Interviewer: The target is Darcynin from Streptomyces: MSDFEPAVTAFLLLKTNRAWLELSVPERVAAFQETVLPAIKDRSQDVRWRYYDTEFYTARVTDIWVWEARSHEAFQLAIEALRETPFWDHYFEIVEILVGVENGYAKHYDSDILATNNA

The starting minibinder is: QAFNFNGAWSSPEDALRFALQMFFAMGGDLGNPEDMEAFESMLETLYEMYEEANARADRRRRQ

Modelled complex:
């Protein structure tokens, strides 16, 4: 399932809004369960996630949510679903979305990517 | 290095890892009974989603 090579990797740079900060932890969990999880559950075969807490390193961005999508369409559909939830622009400001392709340069030269990625 | 949530639906262990990471990102405290109750509810929801996703995949392969 998560064994695909992603066509796109996206970094969602997030900042908590007052609406989120005013929620208790149980309320945050409930909001996540009721809005975010249903929006992304059908995409779990096509998108992988990593989540980073960054609040101690920068005042502008509190969290980074990394998405690795099987295809550009999969990414687009997942983002469109998420945009319909309170997560998007109500609980969190979407500061920026950075998009890229892992090892794009190495793929063009048919090199041994794994040998060069021992960093 | 950051925890990797890849394949959150690929095993019960991955679902648990995802639930814990999201819970702590939300400010959760496992020592707080209300927080713990909410965590357990979220984890149960993730397990149900995992089981449902696998059932759909199995049906598609058979048909």
């Amino acid at each position: 399932m998560s064994d695909f090579e992603p066509a796109v990797t996206a970094f969602l740079l997030l900042k908590t809004n007052r609406a989120w900060l005013e929620l208790s932890v149980p309320e945050r969990v409930a909001a996540f369960q009721e809005t975010v999880l249903p929006a992304i559950k059908d995409r779990s075969q096509d998108v992988r996630w990593r989540y980073y807490d960054t609040e101690f390193y920068t005042a502008r961005v509190t969290d980074i949510w990394v998405w690795e999508a099987r295809s550009h369409e999969a990414f687009q559909l997942a983002i469109e679903a998420l945009r319909e939830t309170p997560f998007w622009d109500h609980y969190f400001e979407i500061v920026e979305i950075l998009v890229g392709v892992e090892n794009g340069y190495a793929k063009h030269y048919d090199s041994d990517i794994l040998a060069t990625n021992n960093a | 290095q950051a925890f990797n949530f890849n394949g959150a639906w690929s095993s019960p262990e991955d679902a648990l890892r995802f639930a814990l990471q999201m819970f702590f990102a939300m400010g959760g405290d496992l020592g707080n009974p209300e927080d713990m109750e909410a965590f357990e509810s979220m984890l149960e929801t993730l397990y149900e989603m995992y089981e449902e996703a696998n059932a759909r995949a199995d049906r598609r392969r058979r048909q």

How does it sit?

Designer: Every structure and outcome here is a model's prediction, and none is measured. In the binder's first helix, F18, M22, A25 and M26 cover a largely aromatic patch that includes target W20, F32 and Y51. The second helix runs along the target's helical surface from V25 to D42, laying M42, L46 and M49 against it and hydrogen bonding to target Q33. The binder's opening loop meets the strand around target W49.

Interviewer: What does the binder mutation F18Q do?

Designer: It is predicted to bind more tightly and becomes the current lead. Phenylalanine rests on target F32, whereas glutamine lies against target W49 and hydrogen bonds to its backbone, probably satisfying an exposed strand edge. Binder M22 also gains contact with that tryptophan.

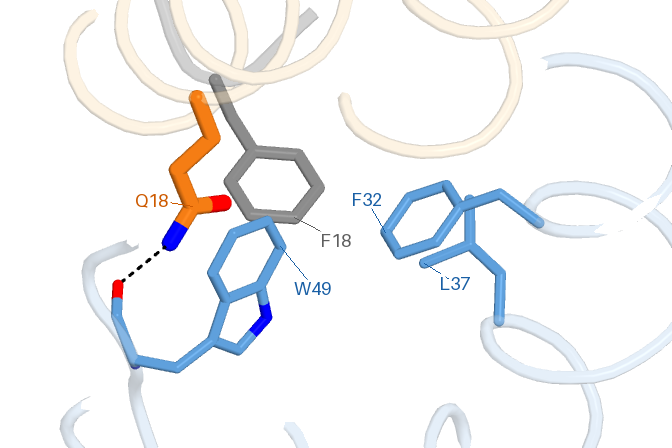
F18Q is shown with the old side chain gray, the new one orange, and target F32, L37 and W49 blue. Only one of the repeated predictions is pictured each time, with dashes for its possible hydrogen bonds; the discussion ignores those that don't recur across predictions.

Interviewer: And E34L/A38Y, in the second helix?

Designer: Predicted binding is far weaker, with no reliable pose. Binder E34 only grazes target P26, but A38 nestles against target P26 and V29. Tyrosine may not fit there, though neither mutation is isolated.

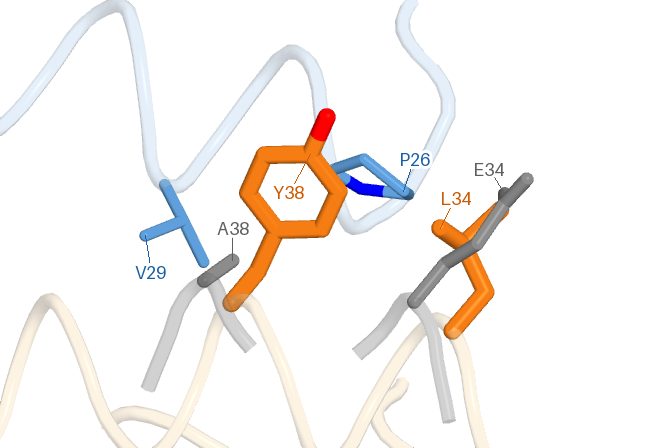
A38Y and E34L are shown with target P26 and V29.

Interviewer: What about G7L/M26F?

Designer: This design is expected to bind more weakly, so it is dropped. Loop position 7 goes from brushing target R70 to touching target I40, while F26 keeps methionine's partners. The pose shifts and binder Q18 loses its hydrogen bond, which may outweigh a new backbone bond to target Y51.

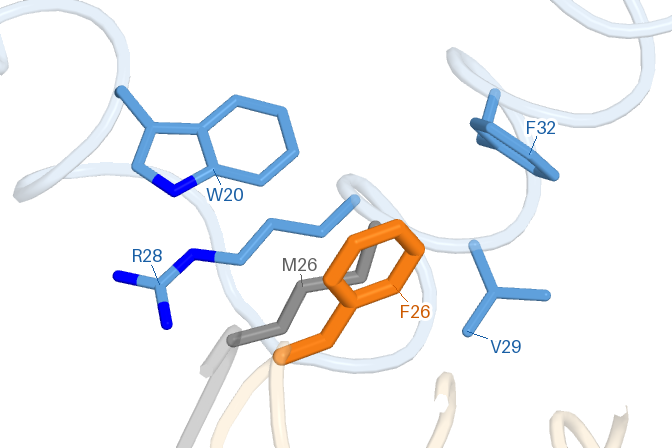
M26F appears among target W20, R28, V29 and F32.

Interviewer: How does M26L fare?

Designer: It binds more weakly in the prediction. Leucine still meets target W20, V29 and F32, but loses the packing and backbone hydrogen bond with target R28, perhaps for lack of reach. Again the pose moves and binder Q18's bond disappears.

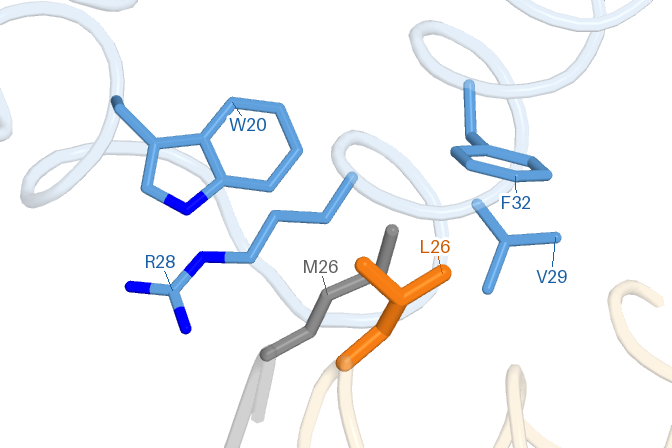
M26L is drawn with target W20, R28, V29 and F32.

Interviewer: What happens with F5D/G7L in the loop?

Designer: Modelled binding is tighter, and both mutations join the current lead. Position 5 has no stable target contact before or after, and position 7 still only skims target R70. Binder R17 gains contact with target R50, but the mutated residues' own contacts don't explain the improvement.

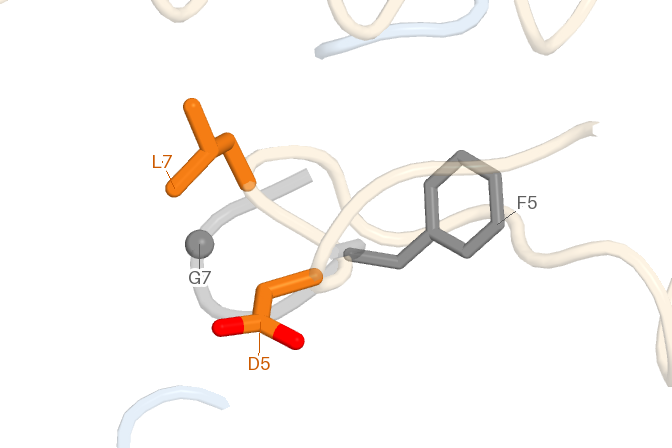
G7L and F5D are shown with the old binder laid onto the new pose and no target residue close enough to draw.

Interviewer: And M26R/Y50F?

Designer: It is predicted to bind far more weakly, and no dependable pose emerges. Arginine would bring a positive charge into a mostly nonpolar site beside target R28, a plausible cause. Binder Y50, which leans on target S44, also loses its hydroxyl, so the blame may be shared.

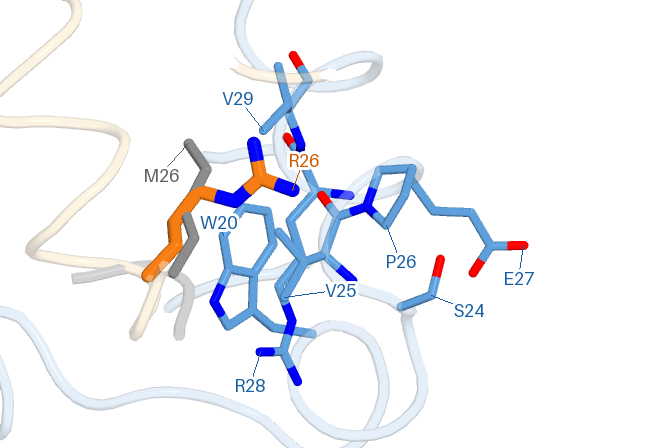
M26R is laid onto the earlier pose beside target W20 and S24 through V29.

Interviewer: What comes of D35L/M49E?

Designer: Much weaker predicted binding, without a trustworthy pose. In the current lead, D35 touches target V25, and M49 lies across target L37 and K41. Glutamate might pair with that lysine, but would cover the leucine poorly.

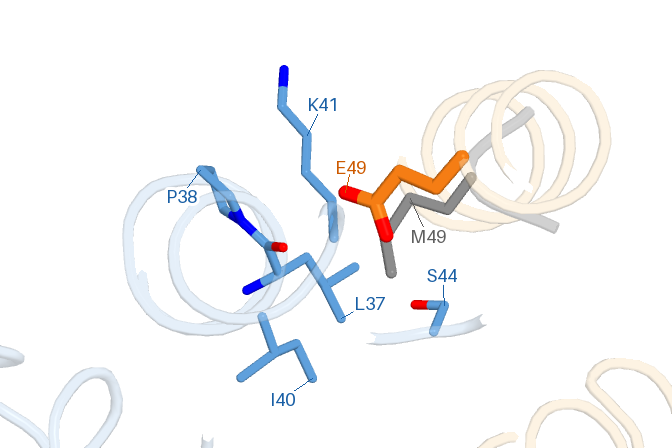
M49E is overlaid on the earlier pose near target L37, P38, I40, K41 and S44.

Interviewer: And D35L/M49F?

Designer: This too is expected to bind far more weakly and cannot be placed reliably. Position 49 stays nonpolar, so charge there cannot explain both results. The shared D35L is a suspect, although a rigid ring may also fit badly against target L37 and K41.

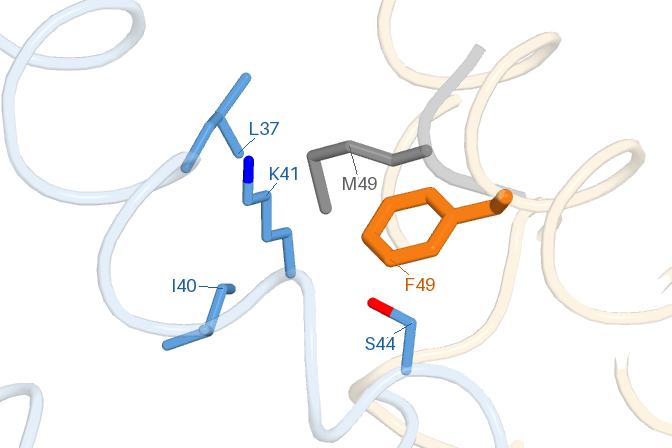
M49F is overlaid on the earlier pose near target L37, I40, K41 and S44.

Interviewer: How about A38K/R56D?

Designer: Computed binding weakens sharply, leaving the pose uncertain. Lysine may crowd target P26 and V29, as suspected for tyrosine. Aspartate replaces an arginine that hydrogen bonds to target Q45 and the K41 backbone, and would put negative charge near target D42. Either could be responsible.

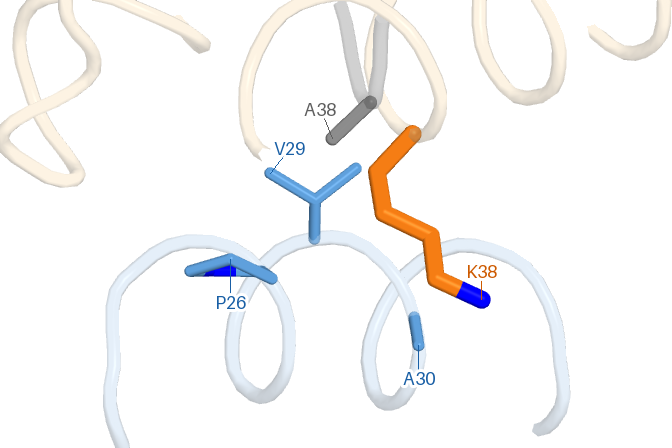
A38K is shown beside target P26, V29 and A30.

Interviewer: What does M26F/M49I give?

Designer: The pair is predicted to bind more tightly and is carried forward. The partners are unchanged: target W20, R28, V29 and F32 for position 26, and target L37 and K41 for position 49. Less flexible side chains may fill these sites better than methionine. M26F also appears in an earlier, unfavorable pair, so it cannot take the credit alone.

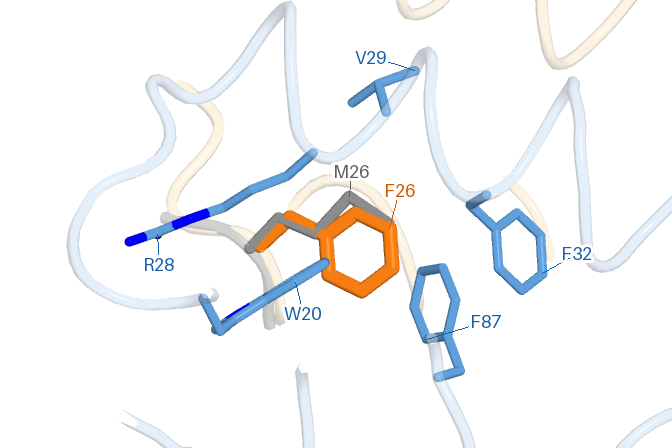
M26F is drawn with target W20, R28, V29, F32 and F87.

Interviewer: And Q1N?

Designer: Predicted binding is about the same, so Q1 stays. Neither amide makes a lasting target contact from this end of the chain.

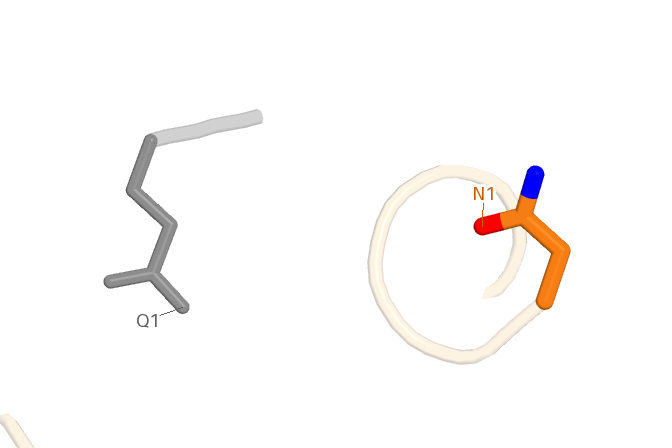
Q1N is shown with the old binder laid onto the new pose and no target residue within drawing range.

Interviewer: What about L46M?

Designer: Expected affinity hardly moves, and L46 remains. Methionine keeps the contact with target L37 and reaches target W49, but the binder's loop loses contacts through W9 and S10, possibly cancelling the gain.

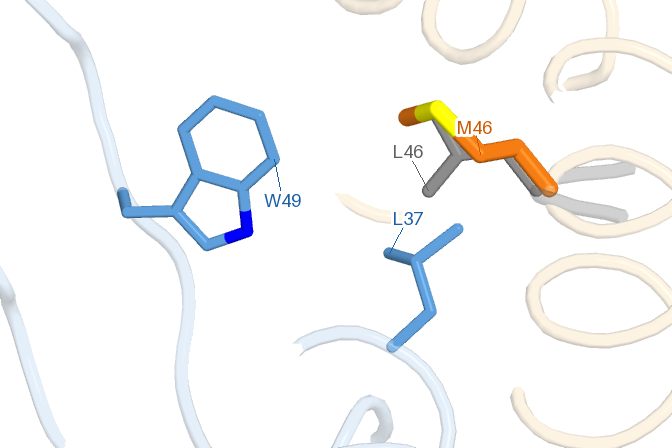
L46M appears with target L37 and W49.

Interviewer: How does A8L/F39L do?

Designer: It is modelled to bind more weakly. Binder A8 rests on target Q45 and F39 grazes target V29, while neither leucine holds a steady contact. Binder A53 and R56 also let go of target S44 and Q45, respectively, suggesting that this end of the interface loosens.

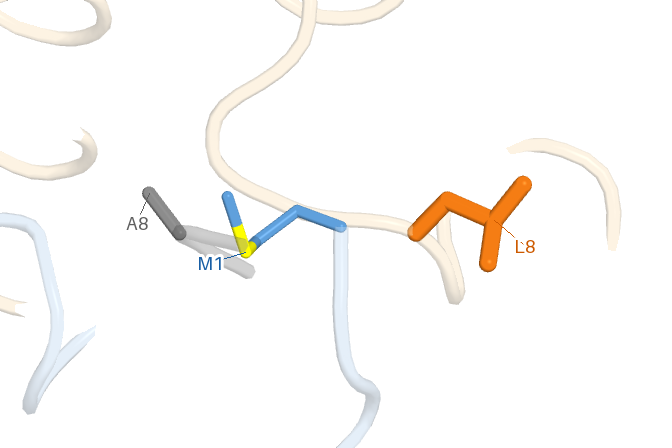
A8L is shown near target M1, with the old binder laid onto the new pose.

Interviewer: And Q18F/I49M, which restores two starting residues?

Designer: Binding is predicted to be far weaker. M49 keeps isoleucine's partners, and F18 touches target F32, W49, R50, Y51 and W65, yet its ring cannot make glutamine's hydrogen bond. Binder S10 also loses its bond to the target V47 backbone. Together with F18Q alone, this suggests that bonding to the strand matters more here than broad contact.

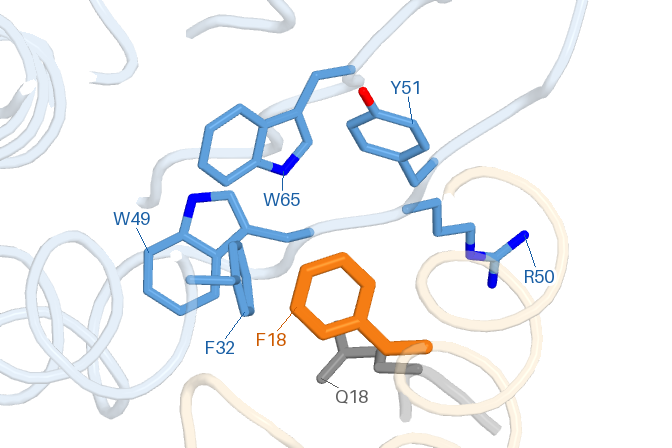
Q18F is drawn among target F32, W49, R50, Y51 and W65.

Interviewer: What does M22K do?

Designer: It greatly weakens computed binding. Lysine meets the same target residues, F32, W49 and Y51, but the pose shifts and binder W9 loses part of its packing. Burying a charge in this aromatic patch is probably costly.

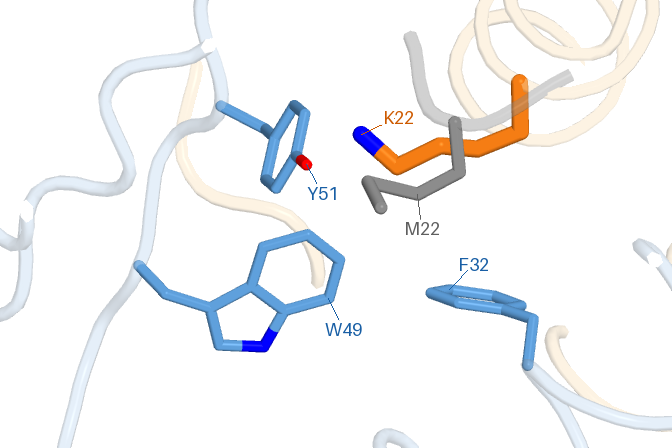
M22K is shown against target F32, W49 and Y51.

Interviewer: And A8L/A53S?

Designer: The prediction is essentially level with the current lead, which stays. Both positions loosen their contact with target Q45, and binder R60 loses its salt bridge to target D46. Binder N54 replaces R56 in hydrogen bonding to target Q45, which may compensate.

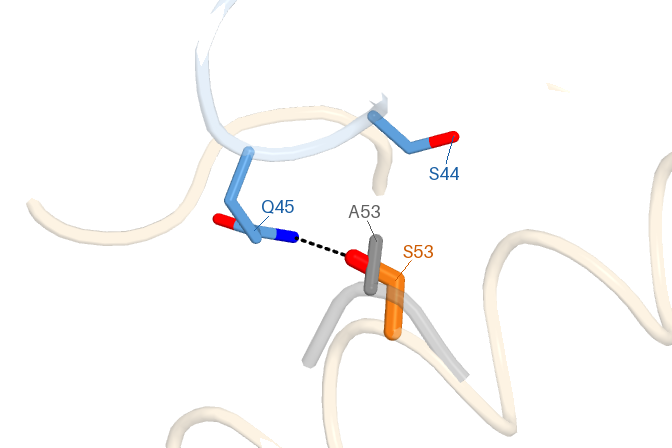
A53S appears beside target S44 and Q45.

Interviewer: What about A53L?

Designer: That design is expected to bind more weakly. Leucine touches target S44 and Q45 as alanine does, but binder W9 loses target F4, D46 and V47. The extra bulk may disturb how the loop sits.

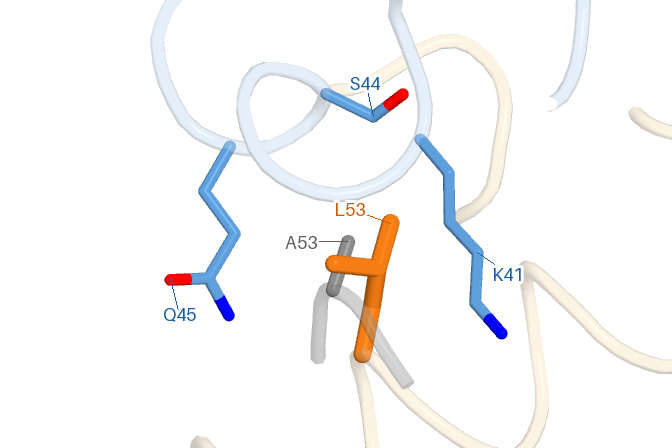
A53L is drawn with target K41, S44 and Q45.

Interviewer: How does A8L/A25S compare?

Designer: Modelled binding changes little, so neither mutation is kept. Serine stays against target Y51 and adds a hydrogen bond to target D53. Position 8 leaves target Q45 and binder S10 loses its bond to the strand, so gains and losses may balance.

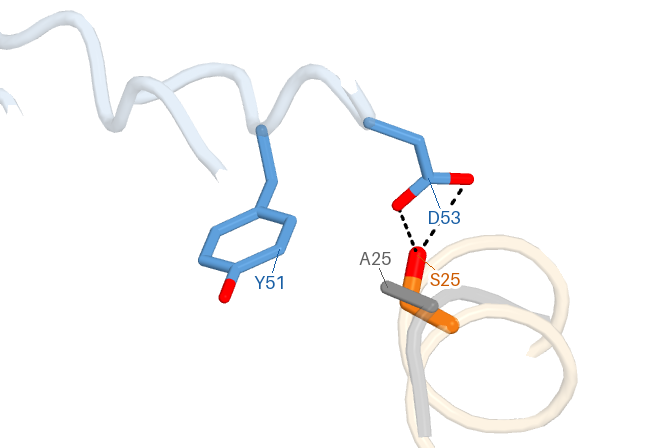
A25S is shown with target Y51 and D53.

Interviewer: And L7I/E34N?

Designer: It is predicted to bind about as tightly, and the current lead stands. Both positions are peripheral: 7 trades a glancing contact with target R70 for one with target S2, and 34 still skims target P26.

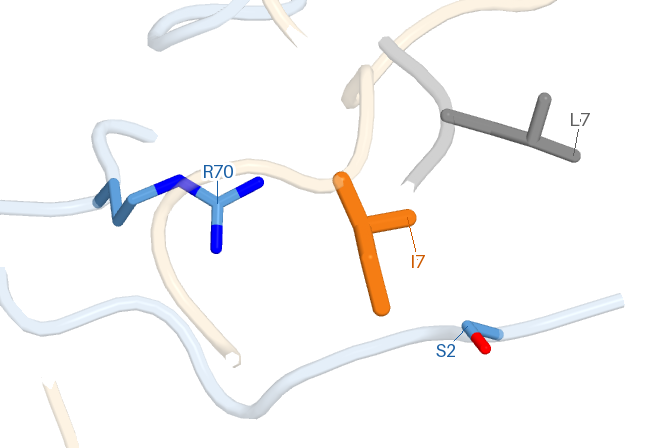
L7I appears with target S2 and R70.

Interviewer: Which design is best overall?

Designer: The one carrying F5D/G7L/F18Q/M26F/M49I. It has a confidently modelled interface and is predicted to bind far more tightly than the start.

Its sequence is: QAFNDNLAWSSPEDALRQALQMFFAFGGDLGNPEDMEAFESMLETLYEIYEEANARADRRRRQ

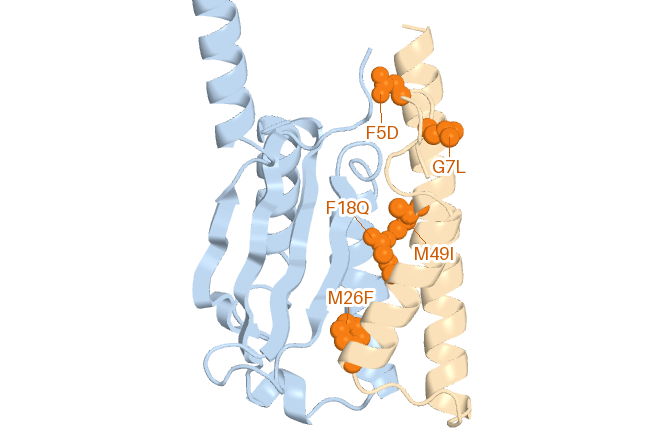
The whole final complex shows the target in pale blue and the binder in pale orange, with side chains that differ from the start as orange spheres.

Interviewer: So what does this target want from a binder?

Designer: The predictions favor a nonpolar core bordered by hydrogen bonds. The clearest preferences are glutamine at binder position 18, bonding to the target W49 backbone, and methionine over lysine at 22, against the aromatic patch. Binder F26 and I49 are favored as a pair, with M42 and L46 covering the target helix between them.

Around that core, the best design has S41 and T45 bonding to target Q33, R56 and R60 pairing with target D42 and D46, and W9 nestled near target R48 and E68, though none of these is varied alone.

The predictions argue against leucine at binder positions 26 and 53. Less certainly, since the evidence comes from paired mutations, they discourage bulk at 38, charge at 26 or 49, and replacing D35 with leucine. Added contact alone does not reliably tighten predicted binding, so match each side chain to the chemistry it faces.